# A nanobody against the Pam3 plug gp18 domain

The nanobody in this study covers a patch of β-strands and adjoining loops on a cyanophage baseplate Pam3 plug gp18 domain-containing protein from Alcaligenaceae. The surface mixes nonpolar side chains with charged ones and glycines. The structures here are models, so read every effect on binding as a prediction rather than a measurement.

Target sequence: MIEITLKAGSANAHQRFTQRLGDNLLEFRVNYLAYQEVPLWVLDIYRDGAPVALGLGLNSGAVMTEGYNLPDDIGRLIFVGAEATLDNLGKDNHLVWLPA

Starting nanobody: QVQLVEYGGGSVQAGGYLRLSCVASGSTSDIFEMGWYRQAPGKERELVASILYVGLTAYADSVKGRFTISRDNAKNTVYLQMNSLKPEDTAVYYCAALLESDLTHDYWGQGTQVTVSS

Predicted starting complex, target first:
Amino acid sequence: MIEITLKAGSANAHQRFTQRLGDNLLEFRVNYLAYQEVPLWVLDIYRDGAPVALGLGLNSGAVMTEGYNLPDDIGRLIFVGAEATLDNLGKDNHLVWLPA
Amino acid sequence: QVQLVEYGGGSVQAGGYLRLSCVASGSTSDIFEMGWYRQAPGKERELVASILYVGLTAYADSVKGRFTISRDNAKNTVYLQMNSLKPEDTAVYYCAALLESDLTHDYWGQGTQVTVSS
């Protein structure tokens, strides 16, 4: 199990980074969408510049790899802990990867 | 399948402390996460604290610095140390577990009442 580090706060409201998950090298883009009725953090995943999964809400208890067309050996991504706010992301909640 | 049993609820005065414990039995080697939730009358159930098998913890803002979650994996037991208790902490406290085999299905204990009087 690996925790994927996320950064909170308005300075990090649009963050992106490369993350290796097993044999898969992916780009994670994490954005805070302030304009919605209930603002939320959203994850988009890219591989070699092409979208793999878009619009994954970082809600507590979400299994973000279920039901999406991801690589067979990606394993599972789950967001756990307190409901995400602008300022608590990665502090009292955790994006974790479970290998296949 | 797991079964969860909570212990340690009760009544205390504001400023007091309690320690809750939750003992898991059954398929305990499959536990990914355990946690404490609470529900006051007329409110929705809310997360209080959780702990992953690897020791990562999460707390609700309302309990940070006052409550501490910990685990004893050898005893399949999770503890909630509750310090500096306030009347607004009054609720039924539930233990919950999430198994790696089915991350979409939570297991729940029957709950234990915590009452904090002024």

Numbering runs sequentially along each chain, not by an antibody scheme. Substitutions are always in the binder, and each design builds on the current lead, the best so far.

## CDR2 and the strand edge

The first design changes Ala58 to Ser in CDR2 and Thr104 to Ser in CDR3. Neither old residue has assignable contacts, because the starting nanobody has no reliable placement. The modelled interaction gets stronger, and this becomes the current lead. Ser58 rests on target Gly81 and hydrogen-bonds to target His94 and the Asp92 backbone, while Ser104 makes no lasting contact. The hydroxyl at 58 is thus the likelier contributor, though its effect is not isolated.

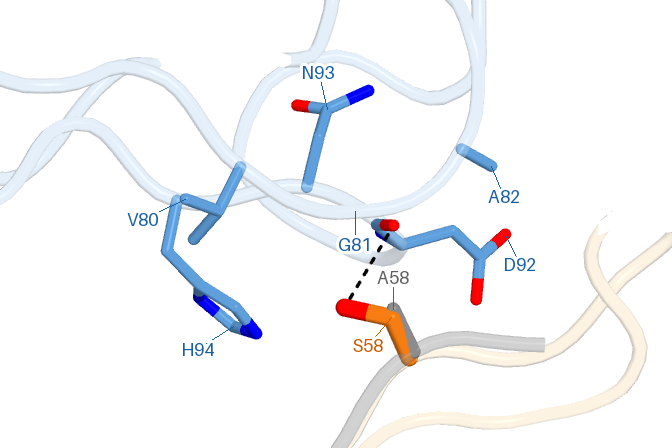
Ala58 to Ser, with the old side chain gray, the new one orange, and target residues including Gly81, Asp92 and His94 blue. These views use one predicted model apiece and draw its polar contacts as dashes; some don't hold up in repeat predictions, and the text doesn't count them.

Next, Ser58 to Arg accompanies Leu56 to Asn, replacing a CDR2 leucine that lies against target Glu3 and His94. The design is far inferior by the score. It cannot be placed reliably; arginine may be too large, and asparagine offers less nonpolar surface.

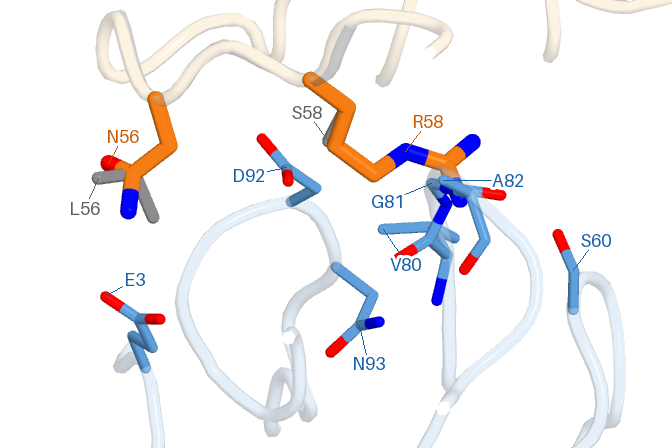
Ser58 to Arg and Leu56 to Asn, overlaid on the earlier pose near target Glu3, Gly81 and Asp92.

Val54 to Thr alters a CDR2 contact with target Met1, while Ser58 to Ala restores the original residue beside target Asp92. The modelled interaction becomes much weaker. No dependable pose remains, plausibly because alanine cannot make serine's side-chain hydrogen bonds, although the more polar Thr54 may contribute.

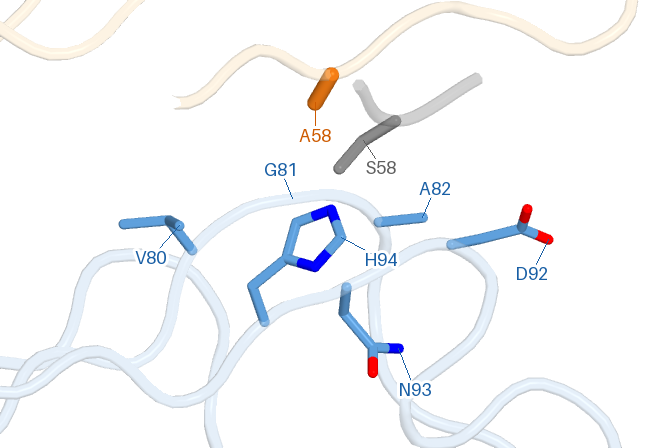
Ser58 to Ala beside target Gly81, Asp92 and His94.

## The nonpolar patch and its borders

In CDR1, Phe32 touches target Met1, Ile78, Val96 and Leu98; in CDR2, Leu52 touches target Val80. Changing Phe32 to Met and Leu52 to Tyr greatly weakens the modelled interaction. Placement becomes uncertain, perhaps because methionine lacks the broad ring or because tyrosine crowds the patch.

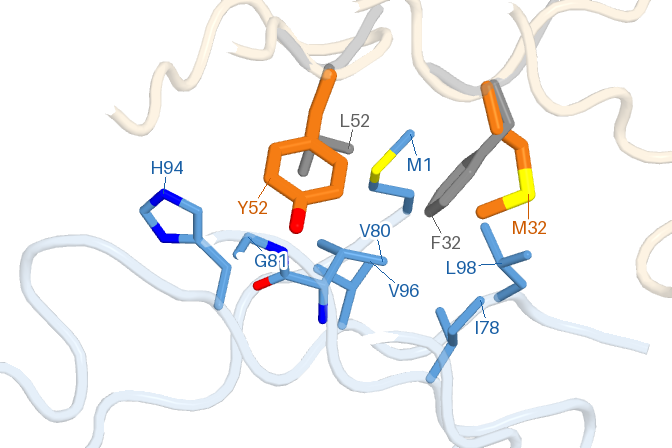
Leu52 to Tyr and Phe32 to Met, overlaid on the earlier pose near target Ile78, Val80 and Val96.

Leu52 to Pro and Ser58 to Lys change the residues facing target Val80 and Gly81. By the score, the result is far inferior, and it has no settled pose. Proline may distort CDR2, and lysine may not fit where serine does.

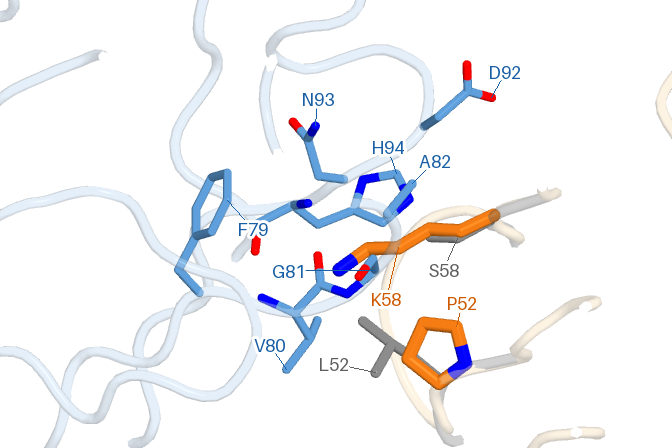
Ser58 to Lys and Leu52 to Pro, overlaid on the earlier pose near target Val80, Gly81 and Asp92.

Ser58 to Tyr comes with Leu103 to Ser, replacing a CDR3 leucine that contacts target Arg76, Ile78 and Leu98. The modelled interaction is much weaker, with no trustworthy placement. Added bulk at 58 and lost nonpolar surface at 103 are both plausible causes.

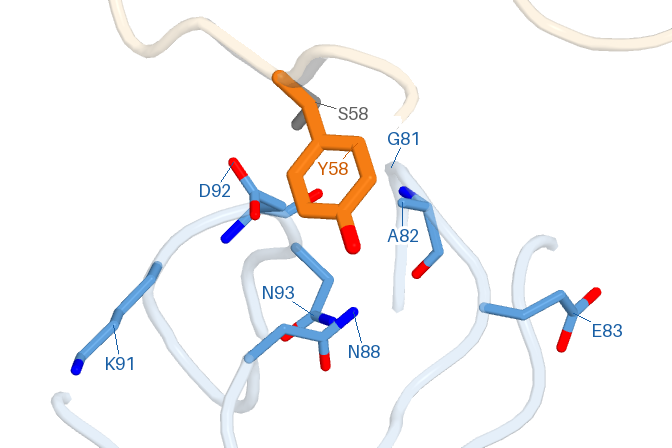
Ser58 to Tyr, overlaid on the earlier pose near target Gly81, Ala82 and Asp92.

Phe32 to Leu changes the ring on the nonpolar patch, and Thr57 to Ile changes a CDR2 residue whose backbone hydrogen-bonds to target His94. This pair proves far inferior by the score and leaves the pose unresolved. Since isoleucine retains the backbone groups, suspicion falls more on the missing ring.

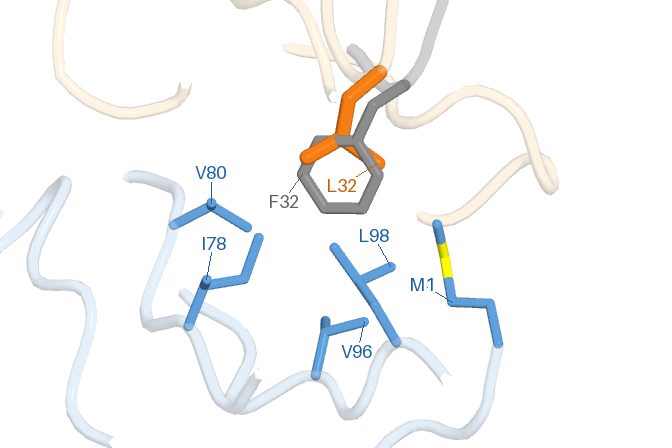
Phe32 to Leu beside target Met1, Ile78, Val96 and Leu98.

Another design combines Phe32 to Val, over the same patch, with Ser58 to Ile, beside target Asp92. The modelled interaction weakens sharply, and no clear pose emerges. Valine probably covers too little surface, while isoleucine puts a branched hydrocarbon where a hydroxyl was bonding.

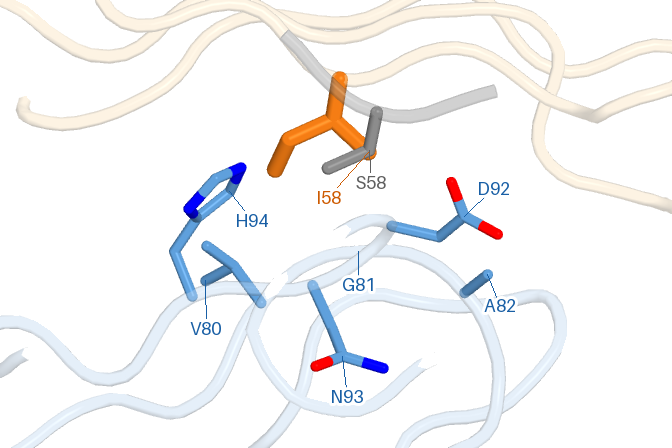
Ser58 to Ile beside target Gly81, Asp92 and His94.

## Around target Met1, Asp92 and His94

Tyr53 to Ser replaces a CDR2 residue with no consistent target contact, and Thr57 to Ile returns to the position bonded to target His94. The design is superior by the score, and both substitutions enter the current lead. Ser53 grazes target Met1, Ile57 keeps the backbone bond, and binder Leu103 gains contact with target Val63. These small changes do not clearly explain the gain, but they show that Ile57 can be accommodated.

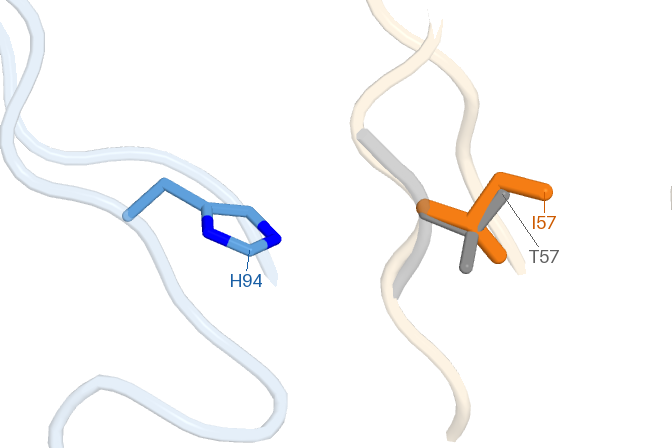
Thr57 to Ile beside target His94.

Phe32 now also reaches target Val80, and Leu56 still meets target Glu3 and His94. With Phe32 to Tyr and Leu56 to Ser, the modelled interaction gets much weaker. The binder has no convincing placement; a hydroxyl may be unwelcome on the nonpolar patch, and serine may be too short to replace leucine.

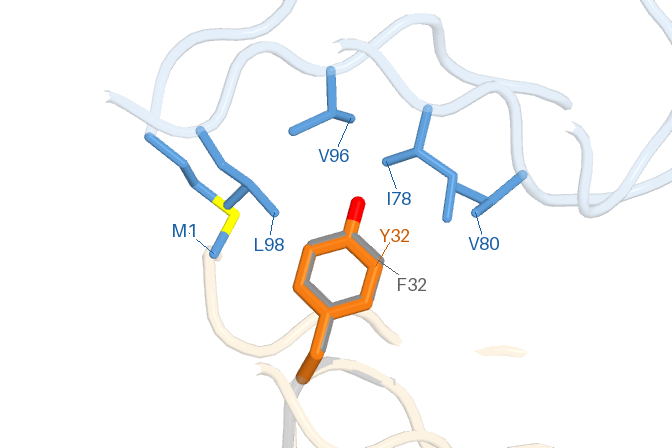
Phe32 to Tyr, overlaid on the earlier pose near target Ile78, Val80 and Val96.

Ser53 to Ala alters the light contact with target Met1, while Tyr59 to Gly changes a residue whose backbone hydrogen-bonds to target Asp92. The score rates this design far inferior. Ala53 has no lasting contact, and Gly59 only brushes target Ala82 and Asp92. Binder Glu33 leaves target Val80, and Ser58 loses its packing against target Asp92 and its bond to target His94. Glycine's flexibility may loosen this stretch of backbone.

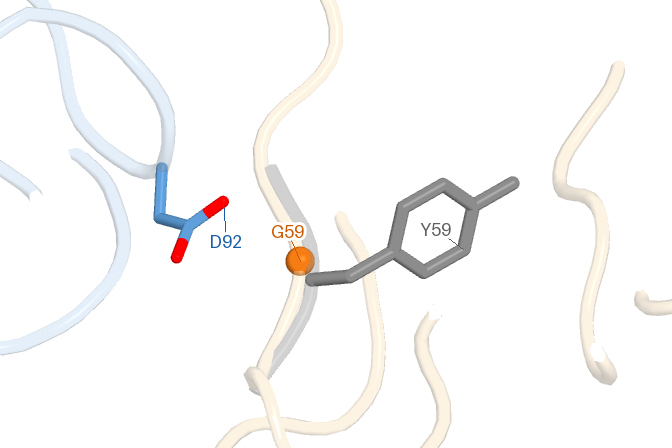
Tyr59 to Gly beside target Asp92.

## CDR3 and the neighboring contacts

The binder's Leu98, in CDR3, only skims target Ile78, and its Asp106 has no regular partner on the target. Changing Leu98 to Arg and Asp106 to Thr strengthens the modelled interaction, and the current lead takes both. Arg98 lies against target Gly61 and hydrogen-bonds to its backbone. A long hydrogen-bond donor plausibly suits this loop, though Thr106 could help indirectly. The same Glu33 and Ser58 contacts disappear as in the previous design, so those losses alone probably do not explain that setback.

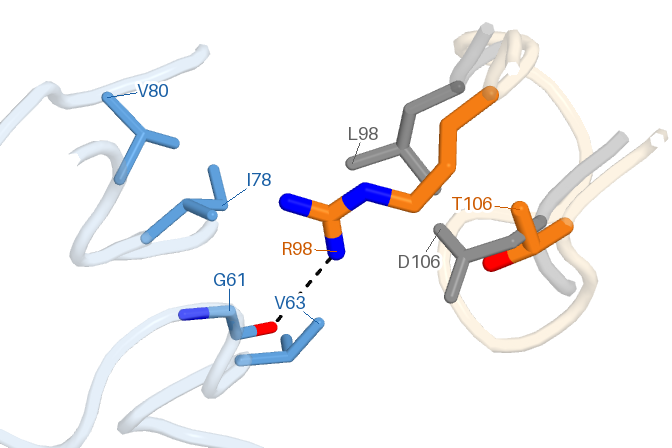
Leu98 to Arg and Asp106 to Thr, with target Gly61, Val63 and Ile78.

Ser50 to Tyr enlarges a CDR2 residue that just reaches target Gly81, while Leu56 to Ser shortens the one against target Glu3 and His94. The outcome is far inferior by the score. Tyr50 contacts target Gly81 and His94, and Ser56 touches that histidine and hydrogen-bonds to target Glu3. Binder Glu100 also gains target Met1. However, binder Leu47 and Ser58 lose target Gly81, and Leu52 loses target Val96, suggesting that the new contacts displace more useful ones.

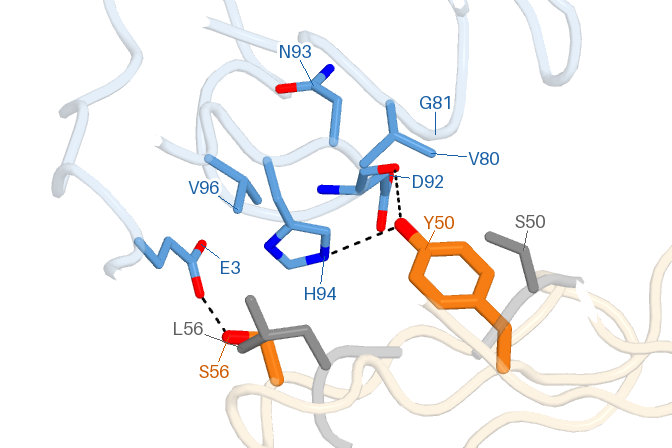
Leu56 to Ser and Ser50 to Tyr, with target Glu3, Gly81 and His94.

Ser53 to Met, near target Met1, is paired with Arg98 to Val, at the residue bonded to target Gly61. A much weaker modelled interaction follows. Neither new residue holds a target contact, and binder Glu100 loses target Leu98. Valine's inability to replace arginine's hydrogen bond is a likely factor.

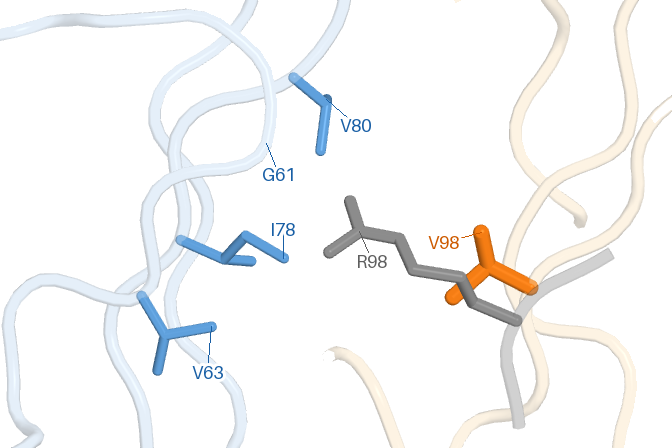
Arg98 to Val, with target Gly61, Val63 and Ile78.

Ser50 to Thr adds a methyl group near target Gly81, and Leu52 to Pro replaces the side chain on target Val80 and Val96. This design is far inferior by the score and cannot be positioned with confidence. Both designs containing Pro52 behave this way, which points toward lost packing or a distorted backbone.

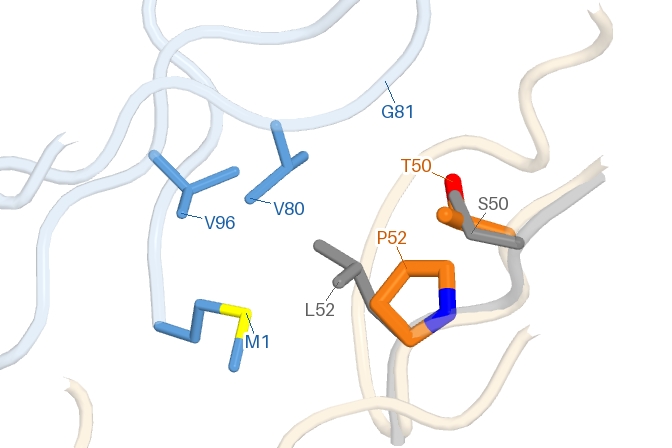
Leu52 to Pro and Ser50 to Thr, overlaid on the earlier pose near target Val80, Gly81 and Val96.

Phe32 to Leu, on the nonpolar patch, is combined with Ser104 to Thr, at a residue now lightly touching target Glu66. The modelled interaction gets weaker. Leu32 keeps target Met1 and Leu98 but misses Ile78, Val80 and Val96, and Thr104 makes no stable contact. Binder Glu100 and Leu103 lose target Leu98 and Ile78, respectively. Leucine apparently cannot span the patch as the ring does.

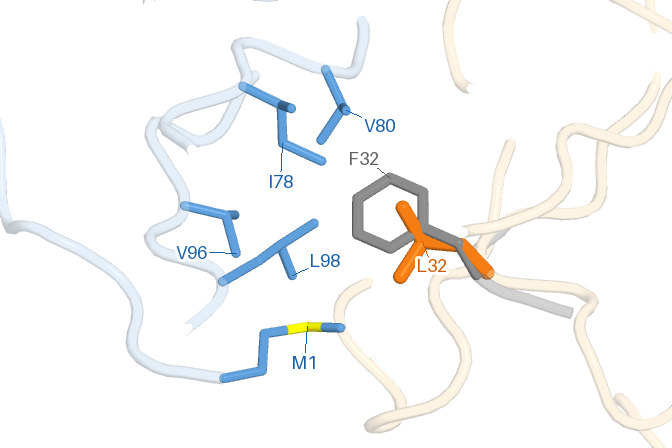
Phe32 to Leu, with target Met1, Ile78, Val80, Val96 and Leu98.

## The whole interface

The best design carries Tyr53 to Ser, Thr57 to Ile, Ala58 to Ser, Leu98 to Arg, Thr104 to Ser and Asp106 to Thr. It is far superior to the start by the score, and its interface is predicted with moderate confidence.

Final nanobody: QVQLVEYGGGSVQAGGYLRLSCVASGSTSDIFEMGWYRQAPGKERELVASILSVGLISYADSVKGRFTISRDNAKNTVYLQMNSLKPEDTAVYYCAARLESDLSHTYWGQGTQVTVSS

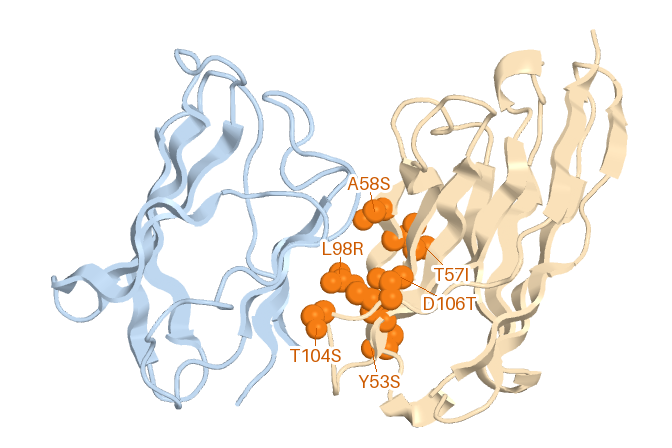
The final complex, with the target pale blue, the binder pale orange, and side chains that differ from the start as orange spheres.

The predictions favor nonpolar coverage of the target's strands: phenylalanine at binder position 32, supported by Leu52, Val54, Leu56 and Leu103. Alongside, they favor a small hydrogen-bonding serine at 58, facing target Gly81 and Asp92, while the backbone at 57 bonds to target His94.

At the margins, they favor a long donor such as Arg98 reaching target Gly61. The model also has salt bridges from binder Glu100 to target Arg76 and from binder Lys64 to target Asp92, although binder Asp61 puts a like charge near that aspartate.

Because substitutions come in pairs, each positional preference is an inference. With that caution, the predictions argue against smaller or more polar residues at 32 and 56, bulk at 50 and 58, proline or tyrosine at 52, and glycine at 59.